The target was a DUF968 domain-containing protein, possibly represented here by a single domain. Its site combined a loop near the N-terminus with a helical stretch near the C-terminus, and the binder was a 117-residue nanobody.

Target sequence: MRSPKRLAEIRKLPCIRCGYPHSQAAHSNFSEHGKGKGIKADDKYTIPLCHSCHQWFDQYRGMGLVESKEWFDKMLEKTERMLNLKDGEVF

Starting nanobody: QVQLQESGGGLVQAGGSLRLSCKASGIIVRRSLMTWYRQAPGKERELVALIFGVDFIRTVDSVKGRFTISRDNVQNTVYLEMNNLKPEDTAVYYCNADPPGSIRDYWGQGTQVTVSS

The predicted pose of the binder on its target:
């Protein structure tokens, strides 16, 4: 699923890792979210990260695969709380 | 050790006002995602309002215009100002803190708000 509207809303949120007020839309790195070779994960699996936290997220973070998925899932849950999608809006 | 202490609950007549406080220690309110939840008897806990970052605020539609979340970063305290209270606002109100980037969050013990008709 691709949603330019969701990505725009994500970029308005503060960085979920450090709270910095400027974010990029960071996609999941996990195949169960649609990540493949040369293919970004589904746009619904995006979290707000500032530039430096996005680089940290995309590089090896010193966490195992299970821990990285748990971290992302928790950050996604926090992100969903902050998003305010109204009835009839597409994500 | 992280501790969250809610206060300011009580019994109030419909149309009245209360201000809840959540004083935090062991975490920095300014850096954390701070959320007020409430749970009425026999119901699921529900989000009421949250504050994060410089000035990001979200308040749920059912209380929008009546409840205001704010914080005092010097006192390390989050507030929920509740106006025009209704009997359906009766619940235990909980403060939740999510430190930045952590998978662990923290809960206060809750404060009872009772709105009589």
């Amino acid at each position: 699923m691709r949603s330019p509207k969701r990505l725009a809303e994500i970029r308005k949120l503060p960085c979920i890792r450090c709270g910095y007020p400027h974010s990029q839309a960071a996609h999941s790195n996990f195949s169960e979210h649609g990540k493949g070779k040369g293919i970004k994960a589904d746009d619904k699996y995006t979290i707000p990260l500032c530039h430096s936290c996005h680089q940290w997220f995309d590089q090896y973070r010193g966490m195992g695969l299970v821990e990285s998925k748990e971290w992302f899932d928790k950050m996604l849950e926090k992100t969903e709380r902050m998003l305010n999608l109204k009835d009839g809006e597409v994500f | 050790q992280v501790q969250l202490q809610e206060s300011g609950g009580g019994l109030v007549q419909a149309g009245g006002s209360l201000r809840l406080s959540c004083k935090a220690s062991g975490i920095i309110v300014r850096r954390s995602l701070m959320t007020w939840y409430r749970q009425a008897p026999g119901k699921e806990r529900e989000l009421v309002a949250l504050i994060f970052g410089v000035d990001f605020i979200r308040t749920v539609d059912s209380v929008k215009g009546r409840f205001t979340i704010s914080r005092d970063n010097v006192q390390n305290t989050v507030y929920l100002e509740m106006n025009n209270l209704k009997p359906e606002d009766t619940a235990v109100y909980y403060c939740n803190a999510d430190p930045p980037g952590s998978i662990r969050d923290y809960w206060g013990q809750g404060t009872q708000v009772t709105v009589s008709s």

Residues are numbered sequentially along each chain, not by an antibody scheme. All structures and binding effects were computed, and only experiments could confirm them.

At the outset, the nanobody's CDR2 laid F52 and F56 across the target's loop around P14 and its helical M82. CDR3 set D98 among target K74, K78 and R81, and I103 against W71 and K74. Each step applied swaps to the baseline, the best nanobody so far.

Modeling suggested that, upon T35A/G53I, the binder lost much of its affinity. In CDR1, T35 had hydrogen-bonded to target R81, which alanine's side chain cannot do, while G53 in CDR2 had grazed target G19. Isoleucine may have crowded that loop, but no reliable pose emerged to show it.

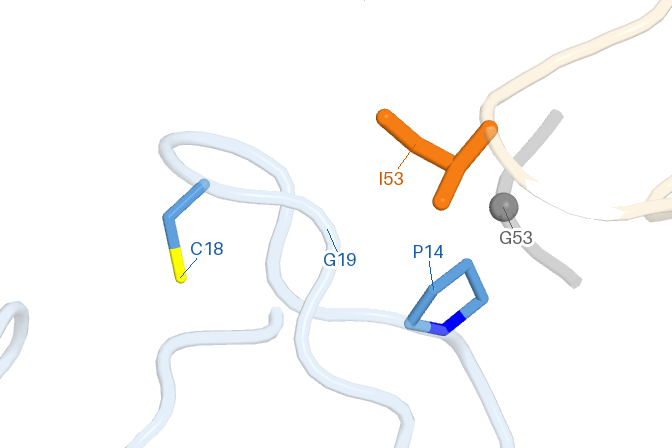
G53I near target P14, C18 and G19, with the old side chain gray, the new one orange and target residues blue. The close-ups each come from a single predicted structure, whose polar contacts are dashed; the text follows the consensus of the predictions, so the two can differ.

After F56Y/D98R, the binder was expected to bind far more loosely. The variant could not be placed with confidence. D98 had formed salt bridges with target K74, K78 and R81, so arginine there plausibly turned attraction into repulsion, although F56Y may have contributed.

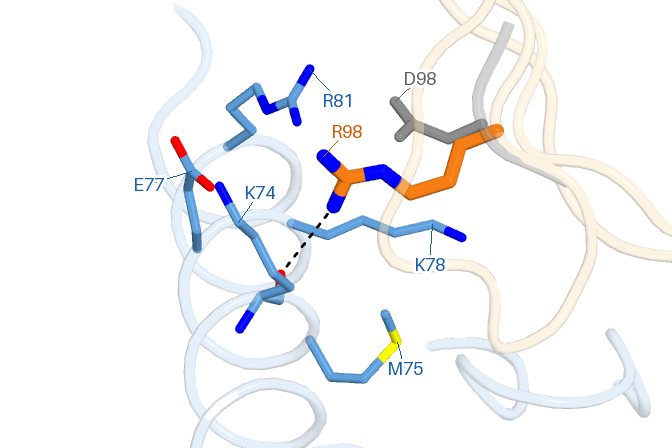
D98R beside target K74, K78 and R81.

Against the baseline, I103Y/D105V was predicted to be weaker. In CDR3, tyrosine kept the packing on target W71 but not K74, and valine gave up D105's faint contact with that lysine. The nanobody shifted, losing among other contacts the salt bridge from D98 to target K78.

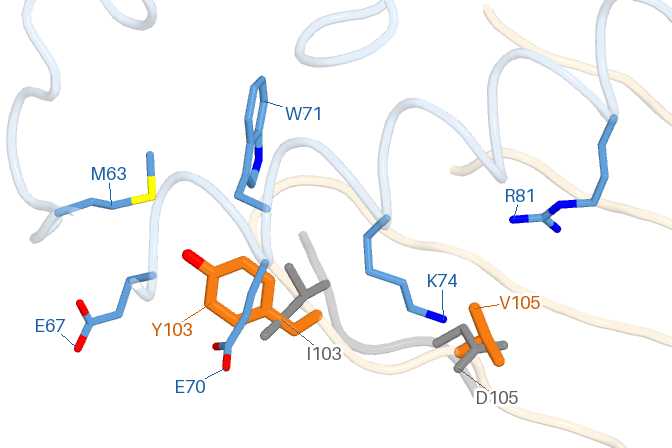
I103Y/D105V near target E70, W71 and K74.

The computed affinity of T35Y/R58G came out behind the baseline's. Tyrosine still hydrogen-bonded to target R81 and also packed against it, but glycine in CDR2 surrendered R58's bond to the R81 backbone and its packing on target M82. New packing on target L85 apparently did not offset this or D98's lost salt bridges to K74 and R81.

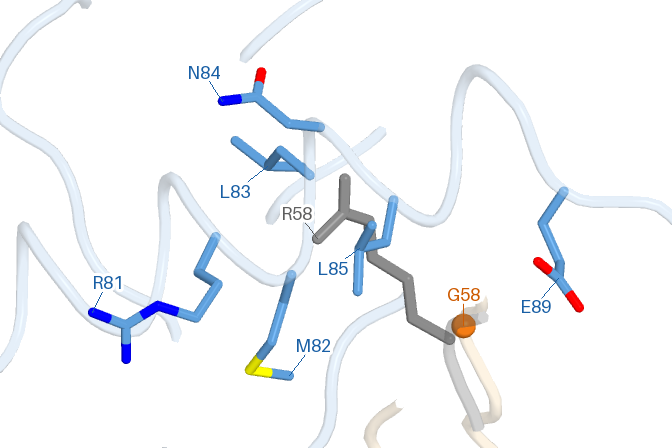
R58G beside target R81, M82 and L85.

Modeling suggested that G53F/F56I cost the binder affinity. Isoleucine retained F56's target partners, L13, P14 and M82. F53 settled on target P14 and G19 while F52 lost G19, so the new ring may have displaced its neighbor.

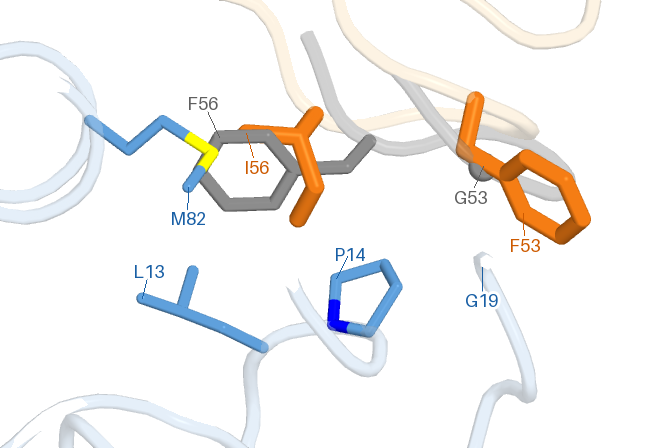
G53F/F56I with target L13, P14, G19 and M82.

After G53D/F56Y, predicted binding was much looser. Aspartate rested on target G19, and tyrosine added a hydrogen bond to the target's M82 backbone. Meanwhile, F52 lost its packing on G19 and R58 its packing on M82, though these changes hardly explained so large a drop.

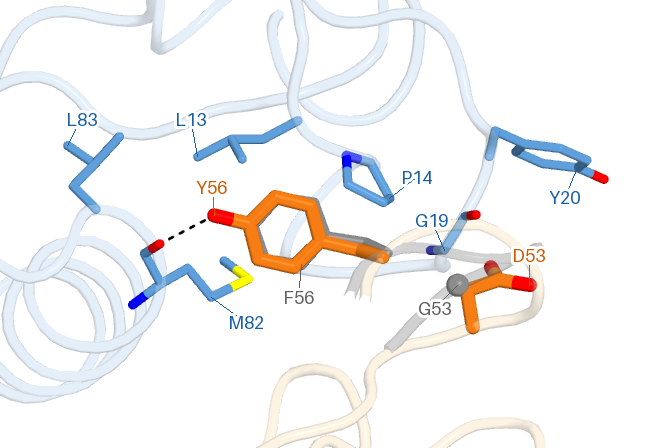
G53D/F56Y with target P14, G19 and M82.

Relative to the baseline, F56K/I103V was modeled as weaker. Valine preserved the contacts with target W71 and K74. Lysine, presumably ill suited to the nonpolar patch of target L13, P14 and M82, left it for L85 and a salt bridge with D87, and the pose shifted.

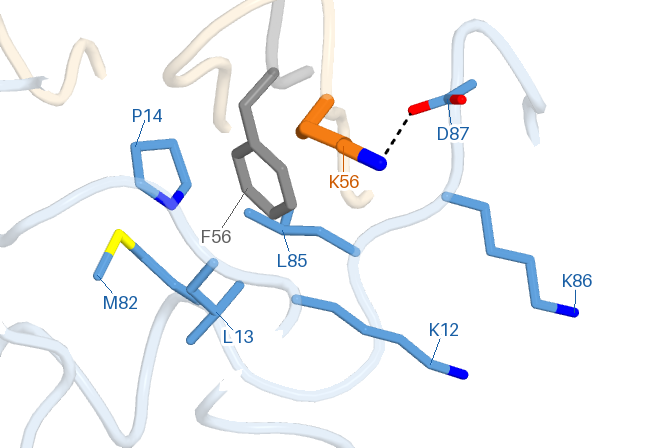
F56K among target L13, P14, M82, L85 and D87.

The predicted affinity of L33Y/G53M fell far behind the baseline's. L33 in CDR1 had leaned on target K78. Both swaps added bulk and might have crowded the interface, but the complex was too uncertain to reveal new contacts.

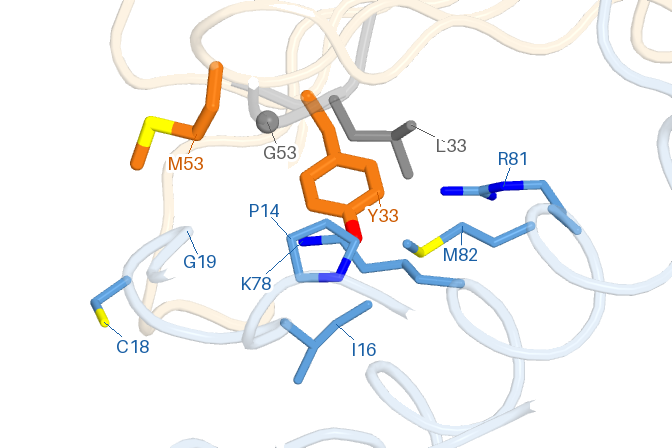
L33Y/G53M near target I16, G19, K78 and M82.

Upon F52G/F56L, modeling indicated a large loss of affinity. The rings had together covered target L13, P14, I16, G19 and M82. Deleting one and shrinking the other probably stripped away much of the hydrophobic contact, and no dependable binding arrangement was found.

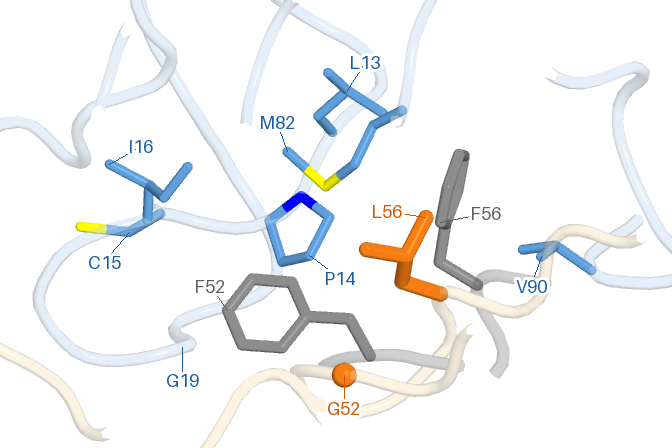
F52G/F56L with target L13, P14, I16, G19 and M82.

After F56I/G101I, the binder was expected to hold on far more loosely. I56 again kept its partners, but CDR3 position 101 lost its backbone hydrogen bond to target W71, and D98 lost its bridge to target K78. Glycine may have allowed a loop shape that branched isoleucine resisted.

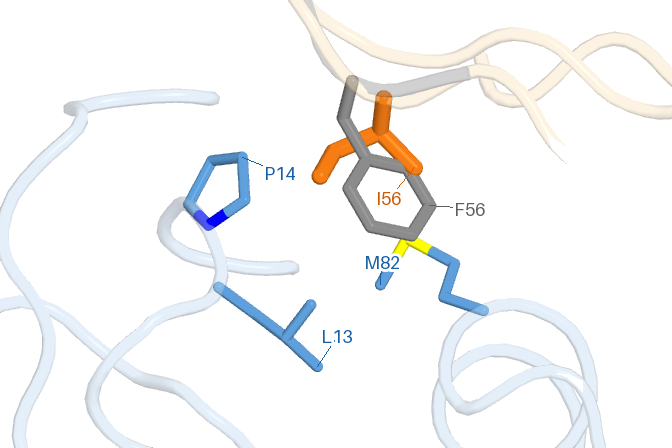
F56I against target L13, P14 and M82.

Compared with the baseline, G53K/V54Y was computed to be far weaker. Lysine hydrogen-bonded to the target's C18 backbone, and tyrosine covered target G19, Y20 and P21, where valine had only brushed P21. These gains seemingly disturbed existing contacts, since F52 left target I16, R58 left M82, and P99 lost its backbone bond to K78.

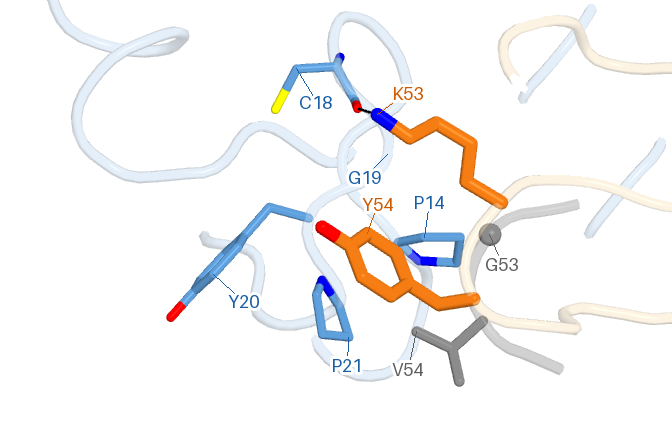
G53K/V54Y along target C18, G19, Y20 and P21.

The predicted affinity of F52Y/D98E came out far ahead, and this variant became the baseline. Tyrosine kept the phenylalanine's packing and added hydrogen bonds to the target backbone at C15, I16 and G19, suggesting that its hydroxyl satisfied polar groups already within the ring's reach. The longer glutamate bridged target K74 and R81 but only packed on K78, and lay near the like-charged target E77. T35 also lost its bond to R81. The contacts thus pointed to tyrosine, although neither swap was tested alone.

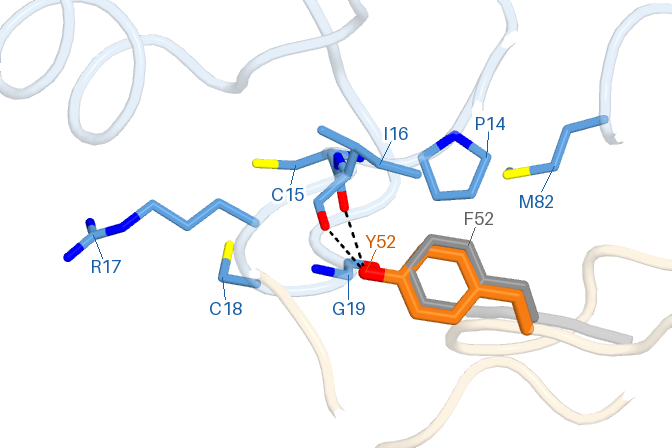
F52Y beside target P14, C15, I16, G19 and M82.

Modeling suggested that, upon L33F/P100N, the binder roughly retained its affinity, and the baseline stood. Phenylalanine extended L33's packing from target K78 to I16 and M82. In CDR3, asparagine packed on target C18 and bonded to its backbone, where proline had merely skimmed the loop. Losses elsewhere perhaps canceled these gains, including L50's packing on target M82 and the backbone bonds from P99 to target K78 and G101 to target I16.

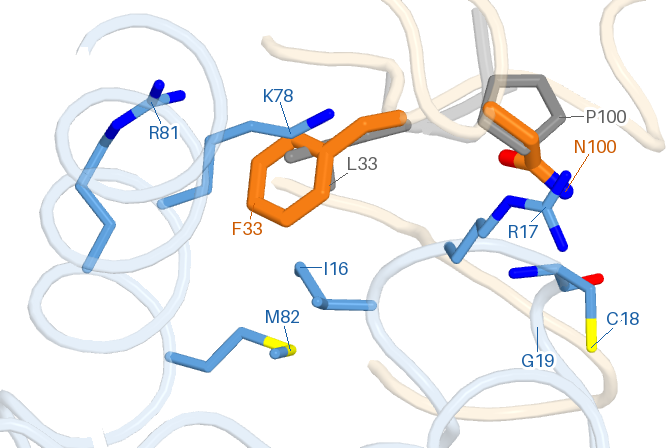
L33F/P100N with target I16, C18, K78 and M82.

After Y52F/I103V, the binder was predicted to bind more loosely. Both positions kept their packing partners, but removing the hydroxyl erased the bonds to the target backbone at C15, I16 and G19. This supported a role for tyrosine, without excluding a cost from the smaller valine.

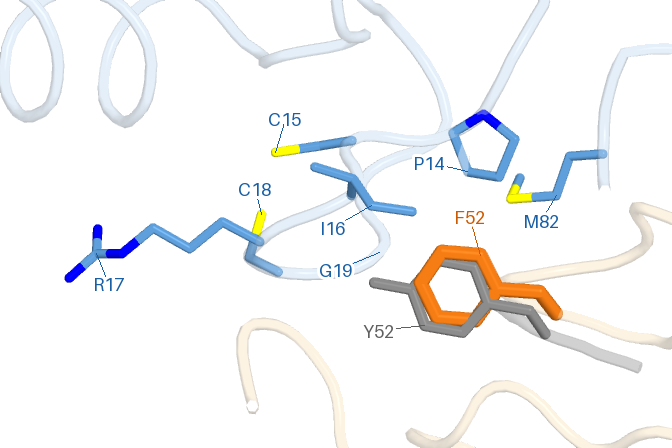
Y52F beside target C15, I16 and G19.

Against the baseline, Y52M/G101L was modeled as far weaker. Methionine kept some packing but none of tyrosine's hydrogen bonds. Leucine traded glycine's backbone bonds to target I16, R17 and W71 for packing on R17, while P99 and S102 lost theirs to target K78, again hinting that bulk distorted CDR3.

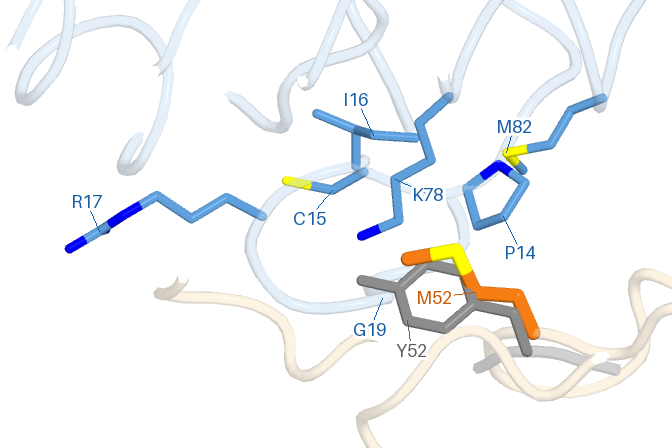
Y52M near target P14, I16, G19 and M82.

The computed affinity of P100N/D105E came out ahead of the baseline's, and both swaps were kept. Asparagine again engaged the target's C18 backbone, and G101 again lost its bond to target I16. Glutamate, one methylene longer than aspartate, turned a glancing contact with target K74 into a salt bridge. Since P100N had brought no net gain alongside L33F, either this bridge supplied the improvement or L33F had masked a benefit, or both.

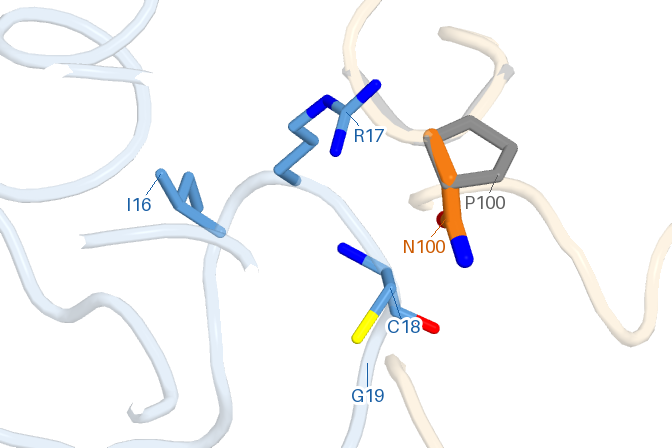
P100N beside target I16, R17, C18 and G19.

The best design overall therefore carried F52Y/D98E/P100N/D105E. Its interface was modeled with confidence, and it was predicted to bind far better than the starting nanobody.

Final nanobody: QVQLQESGGGLVQAGGSLRLSCKASGIIVRRSLMTWYRQAPGKERELVALIYGVDFIRTVDSVKGRFTISRDNVQNTVYLEMNNLKPEDTAVYYCNAEPNGSIREYWGQGTQVTVSS

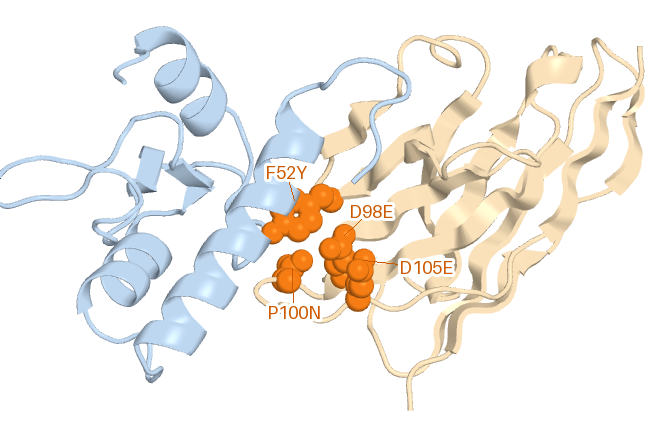
The final complex, with the target pale blue, the binder pale orange and the side chains changed from the start as orange spheres.

For this target, the predictions favored a binder that covered the nonpolar patch at L13, P14 and M82 while hydrogen-bonding to the adjoining loop backbone. On the nanobody, that meant tyrosine at 52 and phenylalanine at 56, with asparagine at 100 as a further backbone partner. Along the target helix, they favored glutamates at binder positions 98 and 105 facing the basic side chains, I103 against target W71, and R58 bonding to the backbone near the helix's end.

The predictions disfavored variants that replaced the binder's glycines at 53 or 101, removed the ring at 52, replaced F56, or put a positive charge at 98. Because the swaps came in pairs, each of these preferences remained an inference. Added contacts often failed to help when established ones gave way, and the favored swaps were modest changes in size that brought polar groups to nearby partners.